A proline on a helix near the start of this protein is an unusual landmark: a rigid, greasy residue exposed where a binder can press on it. The protein is a toxin from Pseudomonadota, and the sequence shown may be only one domain of it. The binder is a nanobody, which reaches the toxin through two of its loops, CDR2 and CDR3. The structures and outcomes below are all computed by a prediction model, and no experiment has confirmed any of them.

Target sequence: MPASKRLRISGPARTDLAAIGKYTEREWGADQKRKYLDCIRQCLKSLAQNPALGMHRDDIDQGLKSHPVERHMIFYRESVNEIVIVRILHQSMDVEVNGARS

Starting nanobody, the first baseline: EVQLLESGGGLVQPGGSLRLSCAASGRASSISAYGWFRQAPGKGREFVATIAVGVPYTYYGDSVKGRFTISRDNSKNTAYLQMNSLRAEDTAVYYCAAAPKVRLYIDRPEAYDYWGQGTQVTVSS

Structure prediction before any mutation:
């Protein structure tokens, strides 16, 4: 088995990254955007090498894990061959899998 | 509570355009995201697009990406769906949806708390 799993970034997570980049560039400029996104990318790489680093979040959704990076939280799932990045959300957000009634 | 009212549906020829509106009332200031879904006869609800409130975030279903644009009017608590290059397979009832909180799986109907009654879009020669 490979020492590192394949990293897959979901459509919504890719959009999260783009939004983070846009906001960071607008507020602090292109250099800060680059540094912040590089920090996130390195963290994703680390999770692919060791998916056990994340905290279990079965309280949100079965099999979900989370791991902080700077002011954001990475939400991901692990399978046999890959990790899938589900969302990358600001740490202050109150995340739910469904509406209040489910 | 939030109420959603869709408008702008109708009959249009293939290749044509249509703009749907979703006006939110009630506790509309509590909305964190608007979504559009559609349901063709005999099929389940299909995700079309979502837009976040307060951040520059939009996301589209694969079948409509590049042809449809979701937007909001900052002053009106209103979301829009601009539908270009319409095809017969776009024929459906289109539903506006809204969520008061950030959700993990934004392309699922279960991520949305409030729903409009729907507006019919028919693409036919």
């Amino acid at each position: 088995m490979p020492a590192s799993k394949r990293l897959r970034i979901s459509g919504p997570a890719r959009t999260d990254l783009a939004a983070i980049g846009k906001y960071t560039e607008r507020e602090w400029g292109a250099d800060q955007k680059r540094k912040y996104l590089d920090c996130i990318r390195q963290c994703l790489k680390s999770l692919a090498q060791n998916p056990a680093l994340g905290m279990h979040r079965d309280d949100i959704d079965q099999g979900l894990k989370s791991h902080p990076v700077e002011r954001h939280m990475i939400f991901y799932r692990e399978s046999v061959n890959e990790i899938v990045i589900v969302r990358i959300l600001h740490q202050s957000m109150d995340v739910e899998v469904n509406g209040a009634r489910s | 509570e939030v109420q959603l009212l869709e408008s702008g549906g109708g009959l249009v020829q293939p290749g044509g355009s249509l703009r749907l509106s979703c006006a939110a009332s009630g506790r509309a200031s509590s909305i964190s995201a608007y979504g559009w879904f559609r349901q063709a006869p005999g099929k389940g609800r299909e995700f079309v697009a979502t837009i976040a409130v307060g951040v520059p975030y939009t996301y589209y279903g694969d079948s409509v990406k590049g042809r449809f644009t979701i937007s909001r009017d900052n002053s009106k608590n209103t979301a829009y769906l601009q539908m270009n290059s319409l095809r017969a397979e776009d024929t459906a009832v289109y539903y506006c949806a809204a969520a008061p909180k950030v959700r993990l799986y934004i392309d699922r109907p279960e991520a949305y708390d409030y729903w409009g009654q729907g507006t019919q879009v028919t693409v036919s020669s």

Residues are numbered sequentially along each chain. The landmark is the target's Pro12. In the starting model, the nanobody's Tyr57 and Tyr59 (CDR2) and Ile106 (CDR3) lie against it. Further along CDR3, Leu104 sits on a greasy patch that includes the target's Leu64, Phe75 and Val86, while Lys101 faces the acidic Asp94 and Glu96. Each mutant is compared with the baseline, the best design so far.

### Leucine 104 to methionine

Q: Leu104, in CDR3, packs on the target's Leu64, Phe75 and Val86. What does Leu104→Met do?

A: The mutant ranks far worse, so the baseline stays. Leu104 also packs on Arg87, Val95 and Val97 and shares a backbone hydrogen bond with Glu96. The model finds no dependable placement for Met104, so there are no new contacts to compare. Both side chains are greasy and similar in size, so simple chemistry does not explain so large a drop.

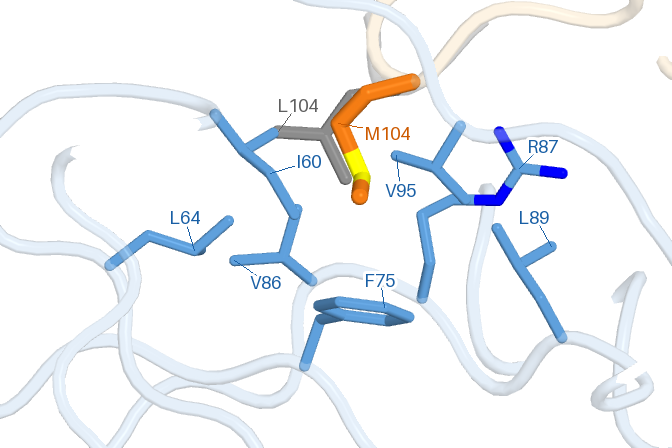
Leu104→Met beside the target's Leu64, Phe75 and Val86 (blue), with the old side chain in gray and the new one in orange. Only one of the repeated predictions is pictured each time, with dashes for its possible hydrogen bonds; the text follows the consensus of the predictions, so the two can differ.

### Tyrosine 59 to asparagine

Q: Tyr59, in CDR2, lies on the target's Gly11 and Pro12. How does Tyr59→Asn fare?

A: It is far inferior by the score and is not kept. The tyrosine's contacts are all packing, and the model cannot place the asparagine with confidence. A likely reason is that a small polar side chain offers too little surface to cover a proline.

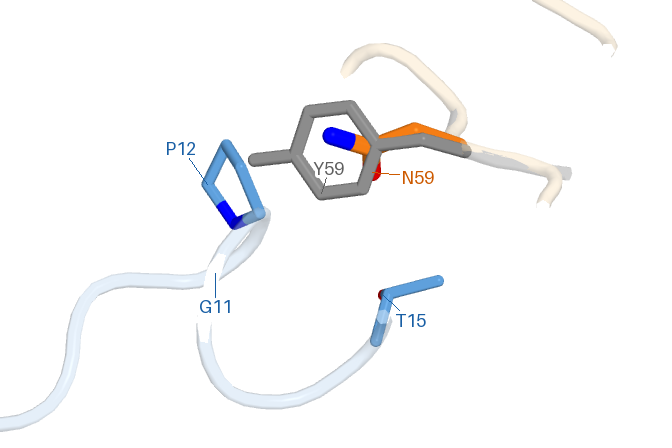
Tyr59→Asn laid onto the earlier design's pose, near the target's Gly11, Pro12 and Thr15.

### Tyrosine 59 to glutamate, isoleucine 106 to glutamine

Q: Two residues that touch Pro12 change together: Tyr59→Glu in CDR2 and Ile106→Gln in CDR3. What follows?

A: This mutant is predicted to bind far worse, and the baseline holds. Tyr59 packs on Gly11 and Pro12, and Ile106 on Pro12. Neither replacement receives a trustworthy position. Swapping two greasy surfaces for a charged and a polar one probably suits the proline poorly, but the pair does not show which mutation costs more.

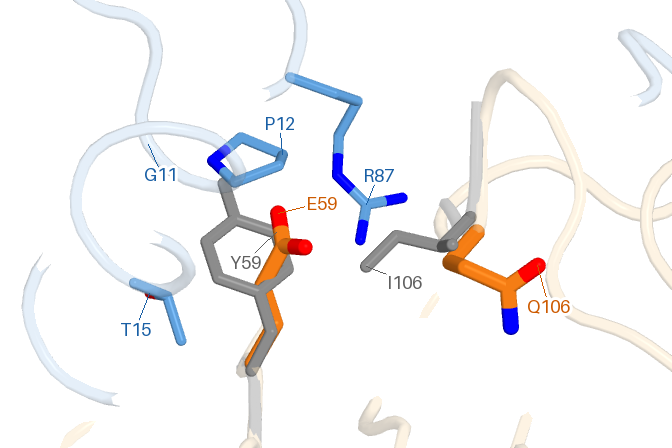
Tyr59→Glu and Ile106→Gln laid onto the earlier design's pose, near the target's Gly11 and Pro12.

### Arginine 103 to valine, leucine 104 to tryptophan, isoleucine 106 to valine

Q: Three CDR3 mutations arrive at once: Arg103→Val, Leu104→Trp and Ile106→Val. What is their joint effect?

A: They are predicted to impair binding severely, and none is carried forward. In the baseline, Arg103 packs on Glu96 and Asn98, and its side chain hydrogen-bonds to the backbone of Asn98. Valine cannot make that side-chain bond, and tryptophan is much bulkier than the leucine it replaces. Either could contribute, but the mutant has no reliable pose and the three effects cannot be separated.

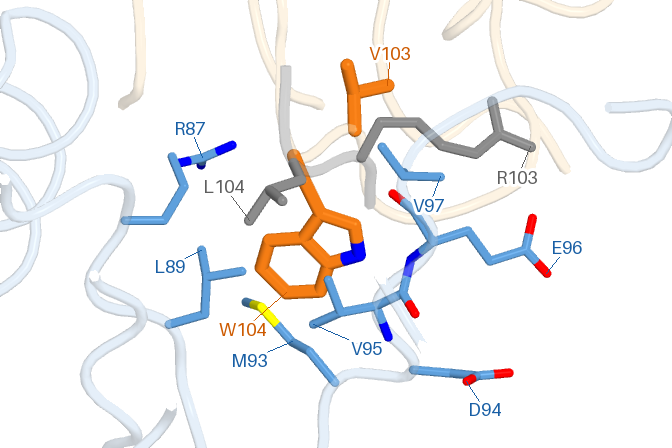
Leu104→Trp and Arg103→Val laid onto the earlier design's pose, near the target's Arg87, Glu96 and Val97.

### Valine 55 to isoleucine

Q: Val55, in CDR2, makes no steady contact with the target. Does Val55→Ile matter?

A: It ranks better, and Ile55 joins the baseline. The contacts do not explain why: Ile55 touches nothing steadily either, and the only listed change is that Tyr105 no longer packs on the target's Asp61. An indirect effect on the loop is possible but not shown.

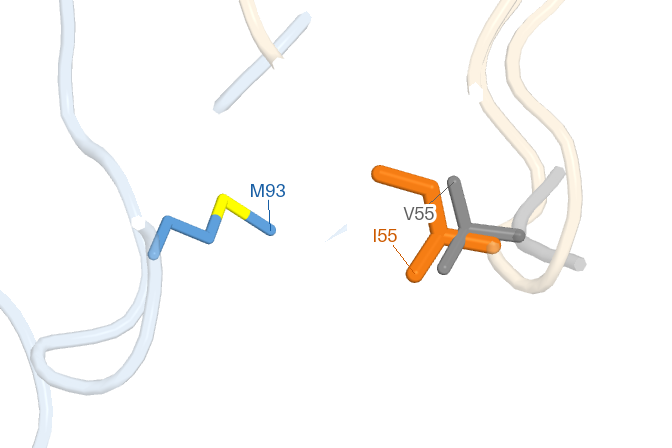
Val55→Ile, with the target's Met93 drawn.

### Tyrosine 57 to glutamine, arginine 103 to phenylalanine

Q: Tyr57→Gln in CDR2 is paired with Arg103→Phe in CDR3. How does the double mutant compare?

A: It is far inferior by the score, and the baseline is unchanged. Tyr57 packs on the target's Thr15 and Asp16, and its side chain hydrogen-bonds to the backbone of Pro12. Arg103 bonds through its side chain to the backbone of Asn98, which phenylalanine cannot do. Losing that bond and an aromatic ring at 57 may both hurt, though neither new residue is placed with confidence and the shares are unknown.

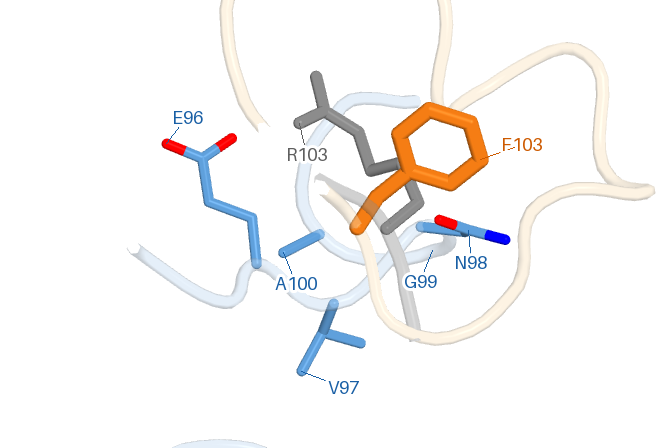
Arg103→Phe near the target's Glu96, Asn98 and Ala100.

### Leucine 104 to methionine, with isoleucine 55 in place

Q: Leu104→Met returns, now on the baseline carrying Ile55. What happens this time?

A: The mutant ranks about level with the baseline, which is retained. Met104 keeps every listed contact of Leu104: the packing on Leu64, Phe75, Val86, Arg87, Val95 and Val97, and the backbone bond with Glu96. Two greasy side chains of similar size plausibly do the same job here. The earlier collapse is therefore weak evidence against methionine itself.

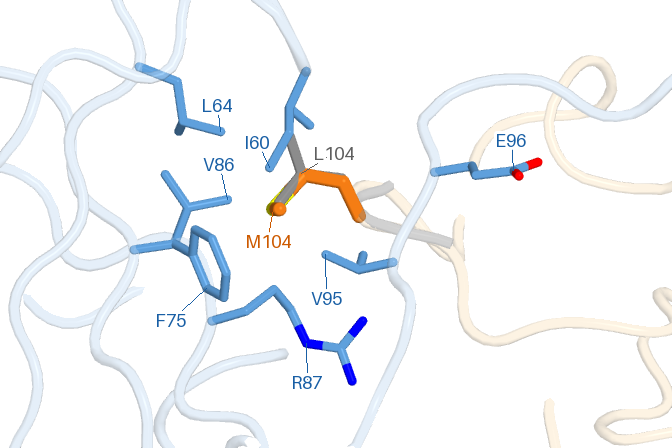
Leu104→Met near the target's Leu64, Phe75, Val86 and Glu96.

### Tyrosine 59 to aspartate, tyrosine 105 to alanine

Q: Tyr59→Asp in CDR2 is combined with Tyr105→Ala in CDR3. What is the result?

A: Predicted binding is far worse, and both mutations are dropped. Tyr59 covers Gly11 and Pro12, while Tyr105 hydrogen-bonds to the target's Asp61 and Arg77 and packs on Val86 and Val97. Alanine's side chain can make no hydrogen bond, and aspartate puts a charge where a ring had been. Both are plausible costs, but the model gives no firm pose and the pair cannot be divided.

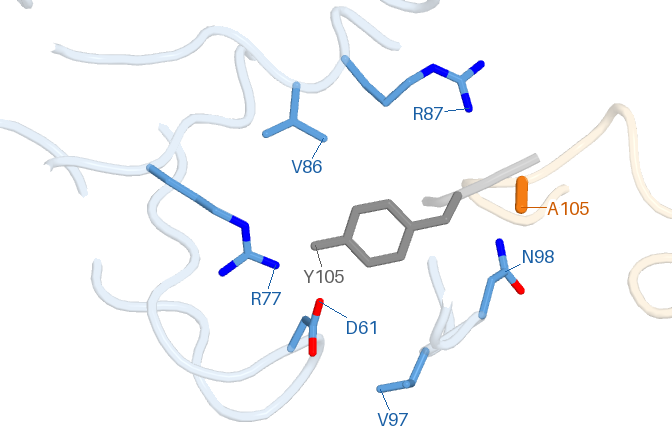
Tyr105→Ala near the target's Asp61, Arg77 and Val86.

### Leucine 104 to methionine, alanine 111 to serine, aspartate 113 to proline

Q: Leu104→Met now comes with Ala111→Ser and Asp113→Pro, all in CDR3. How do the three fare together?

A: The triple mutant ranks better and becomes the baseline. Met104 gains packing on Ile60 and keeps Leu64, Phe75, Val86 and Arg87, but loses Val95, Val97 and the bond with Glu96. Val102 gains packing and a backbone bond at Asp94. There are losses too: Lys101 gives up its salt bridge with Glu96, and Pro113 lacks Asp113's bond to the backbone of Ala100. Ser111 makes only slight contact. Since Met104 alone made no difference on this same baseline, the gain seems to need at least one of its partners, but which one is unresolved.

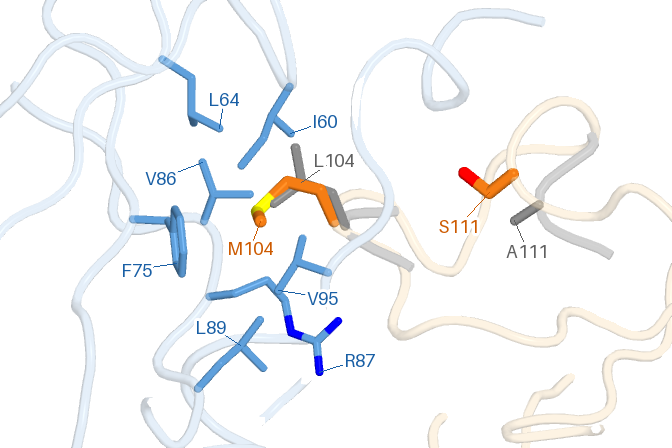
Leu104→Met and Ala111→Ser, with the target's Ile60, Leu64 and Phe75 among the residues drawn.

### Tyrosine 57 to phenylalanine, proline 100 to valine

Q: Tyr57→Phe removes a hydroxyl in CDR2, and Pro100→Val changes a CDR3 residue with no steady target contact. What is the combined effect?

A: The pair is predicted to improve binding, and both mutations are carried forward. Phe57 loses the hydrogen bond to the backbone of Pro12 but packs on Pro12 and Arg87 as well as Thr15 and Asp16. Nearby, Pro56 now packs on Ala19 and Lys22. The wider greasy contact may outweigh the lost bond. Val100 still touches nothing steadily, yet its share cannot be ruled out.

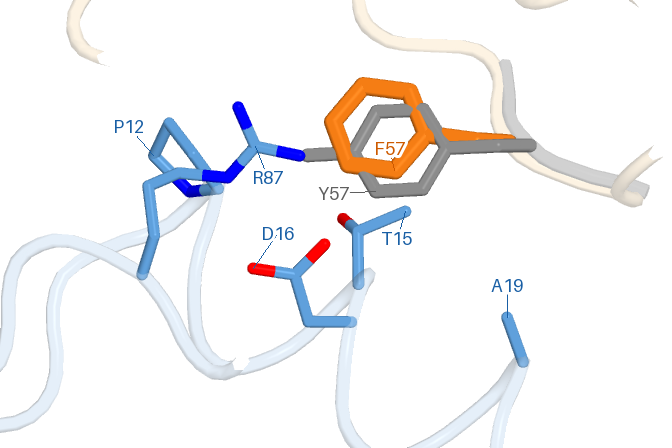
Tyr57→Phe near the target's Pro12, Thr15, Asp16 and Arg87.

### Serine 111 to alanine

Q: In the current baseline, Ser111 hydrogen-bonds to the target's Glu96. What does Ser111→Ala do?

A: It ranks worse, and serine stays. Alanine has no hydroxyl and makes no steady contact with the target. The lost bond is the likeliest cause, since new packing by Ile55 on Met93 and by Arg103 on Glu96 does not make up the difference.

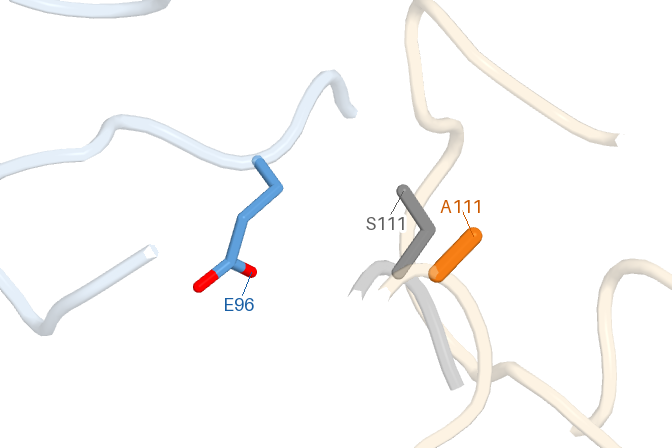
Ser111→Ala beside the target's Glu96.

### Methionine 104 to leucine, isoleucine 106 to proline

Q: Met104→Leu restores an earlier residue, alongside Ile106→Pro. How does the mutant compare?

A: It is inferior by the score, so the baseline remains. Leu104 gains Asp61 but loses Ile60, Arg87 and the backbone bond to Glu96. Pro106 still packs on Pro12. Arg103 gains a salt bridge with Glu96, while Pro56 loses Lys22. The reduced contact at 104 may be the cause, but with two mutations that remains a guess.

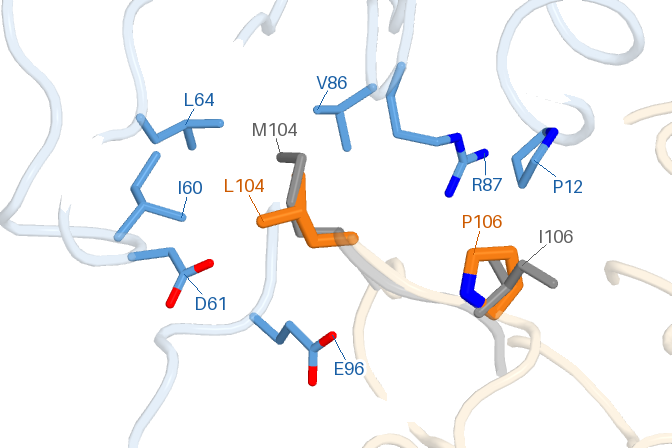
Met104→Leu and Ile106→Pro near the target's Pro12, Ile60, Arg87 and Glu96.

### Valine 102 to isoleucine, arginine 103 to phenylalanine

Q: Val102→Ile adds a little bulk, and Arg103→Phe swaps a charge for a ring. What do they do together?

A: The mutant ranks far worse and is set aside. Val102 packs on the target's Leu89, Met93, Asp94 and Val95; Ile102 keeps only Leu89, though its backbone bonds with Asp94 and Glu96 survive. Phe103 keeps its backbone bond to Arg87 and adds packing on Glu96. The lost packing at 102 probably matters, but the drop cannot be assigned to one mutation.

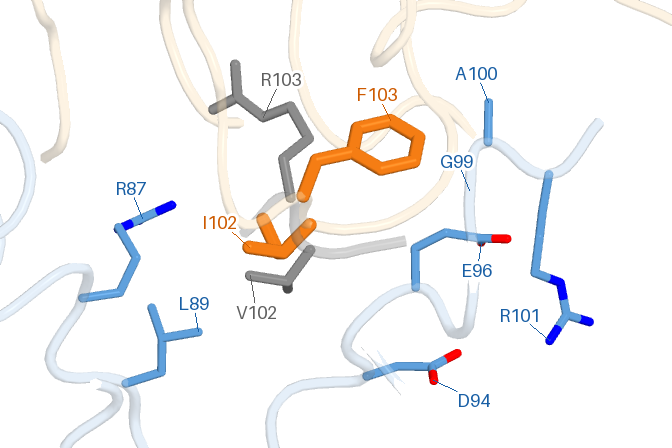
Val102→Ile and Arg103→Phe near the target's Arg87, Leu89, Asp94 and Glu96.

### Tyrosine 59 to arginine

Q: Tyr59→Arg keeps a long side chain but makes it charged. Does it serve against Gly11 and Pro12?

A: By the score it is far inferior, and tyrosine is retained. The model offers no credible placement for Arg59. Length alone does not appear to replace an uncharged aromatic surface against the proline.

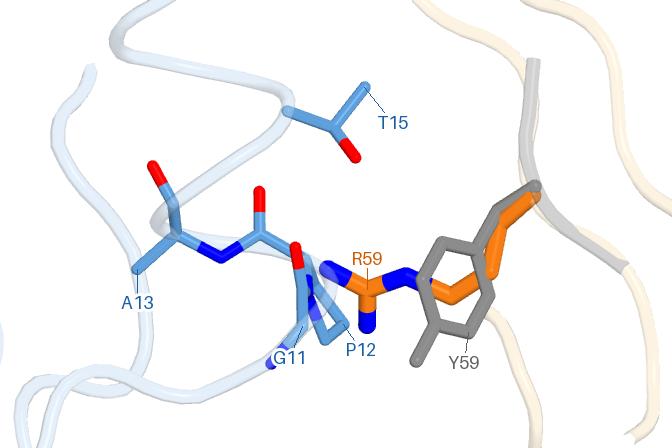
Tyr59→Arg laid onto the earlier design's pose, near the target's Gly11, Pro12 and Thr15.

### Tyrosine 105 to leucine

Q: Tyr105 hydrogen-bonds to Asp61 and Arg77 and packs on Asp61 and Val86. What does Tyr105→Leu change?

A: It is predicted to bind worse, and the baseline stands. Leu105 only grazes Asp61, Arg77 and Val86. Leucine is greasy but cannot form side-chain hydrogen bonds, which probably accounts for much of the loss.

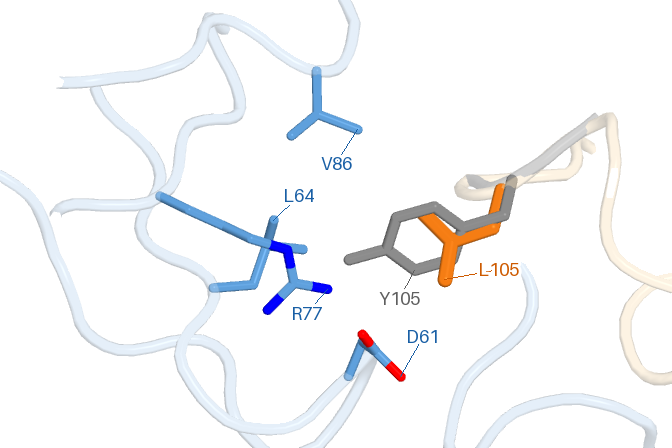
Tyr105→Leu near the target's Asp61, Arg77 and Val86.

### Valine 102 to tyrosine

Q: Val102→Tyr places a large ring where a compact side chain packs. What is the outcome?

A: The mutant ranks far worse and is rejected. Tyr102 packs on Met93 alone, losing Leu89, Asp94 and Val95, although both backbone bonds persist. The ring is probably too bulky for this spot; scattered gains by neighboring residues do not compensate.

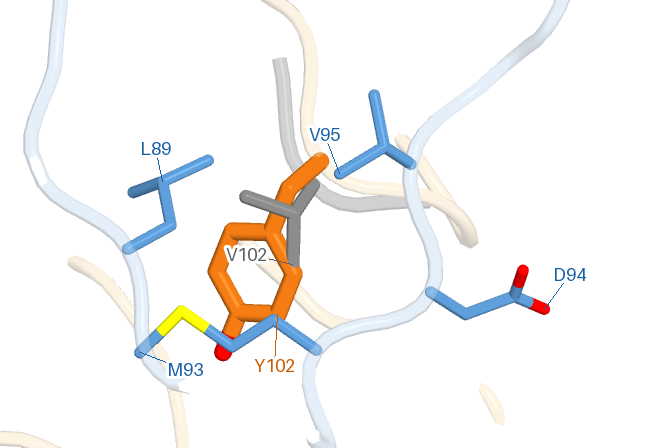
Val102→Tyr near the target's Leu89, Met93, Asp94 and Val95.

### Valine 102 to asparagine

Q: Val102→Asn is closer in size to valine but polar. How does it perform?

A: It is predicted to impair binding, and valine is kept. Asn102 gains a side-chain bond to the backbone of Asp94 and still packs on Met93 and Val95, but loses packing on Leu89 and Asp94. The new bond apparently does not repay the lost greasy contact.

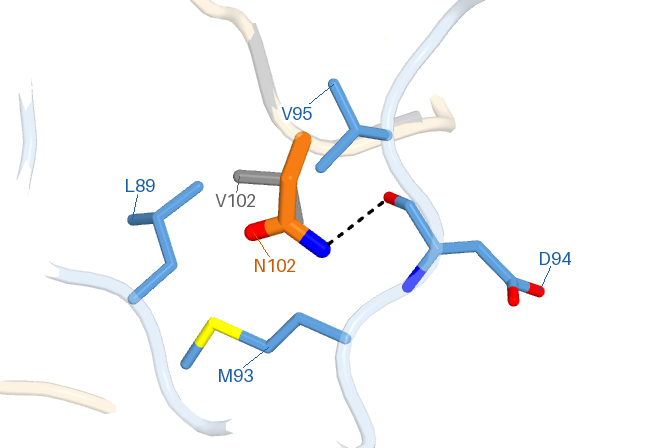
Val102→Asn near the target's Leu89, Met93, Asp94 and Val95.

### Serine 111 to asparagine

Q: Ser111→Asn keeps a polar side chain but enlarges it. Can it replace serine beside Glu96?

A: No: it ranks worse, and the baseline stays. Asn111 makes no steady contact, so serine's bond to Glu96 is gone. Arg103 gains a salt bridge with Glu96, yet the ranking still falls. Polarity without the right size seems insufficient.

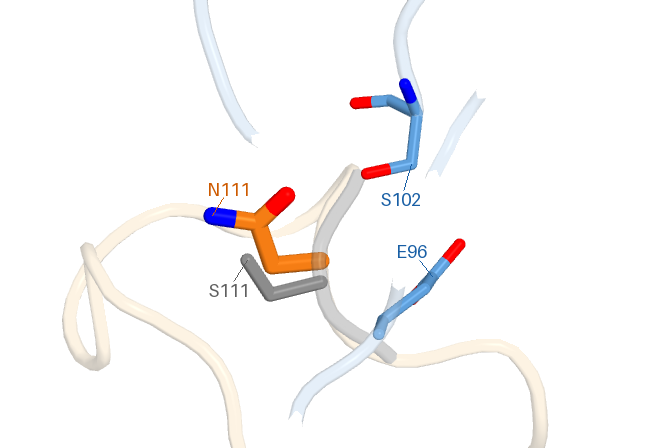
Ser111→Asn near the target's Glu96 and Ser102.

### What this target asks of a binder

The best design overall is the baseline formed when Phe57 and Val100 joined Ile55, Met104, Ser111 and Pro113. It ranks far better than the starting nanobody, and its interface is modelled with confidence.

Final sequence: EVQLLESGGGLVQPGGSLRLSCAASGRASSISAYGWFRQAPGKGREFVATIAVGIPFTYYGDSVKGRFTISRDNSKNTAYLQMNSLRAEDTAVYYCAAAVKVRMYIDRPESYPYWGQGTQVTVSS

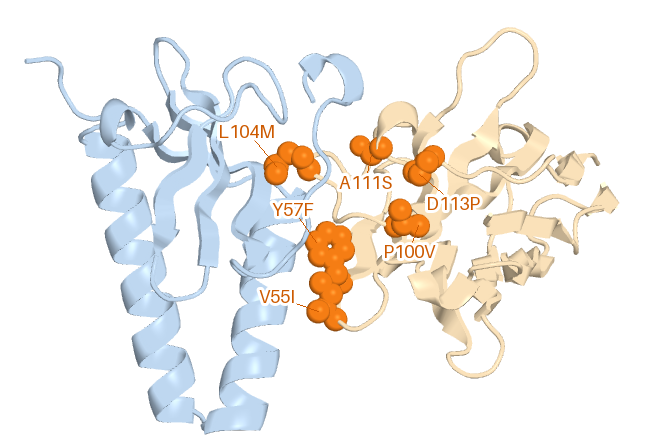
The whole final complex, with the target in pale blue, the nanobody in pale orange and the side chains that differ from the start as orange spheres.

Around the target's Pro12, the predictions favor broad, uncharged surfaces. Tyr59 is the firmest case: every polar or charged replacement ranks far worse, two of them as single mutations. Phe57 appears in a better design, though it arrived with Val100. Ile106 also touches Pro12, but it was never changed alone.

On the greasy patch of Leu64, Phe75 and Val86, position 104 favors a medium-sized greasy side chain. Methionine and leucine rank level in one direct comparison, and methionine's later advantage is tied to other mutations. Beside it, Tyr105 should both pack and hydrogen-bond to Asp61 and Arg77, which leucine cannot do.

Along the strand and loop from Leu89 to Glu96, position 102 favors compact, greasy valine; a ring or a polar side chain there ranks worse. Ser111 suits Glu96 better than alanine or asparagine. Lys101, paired with acidic Asp94, was never tested. Arg103 is best left alone for now, since it changed only in company.

The predictions advise against charge or small polar groups at 59, bulk at 102 and the loss of hydrogen bonds at 105 and 111. They also show that a residue without steady contacts, such as Ile55, can shift the ranking for reasons the contacts do not reveal.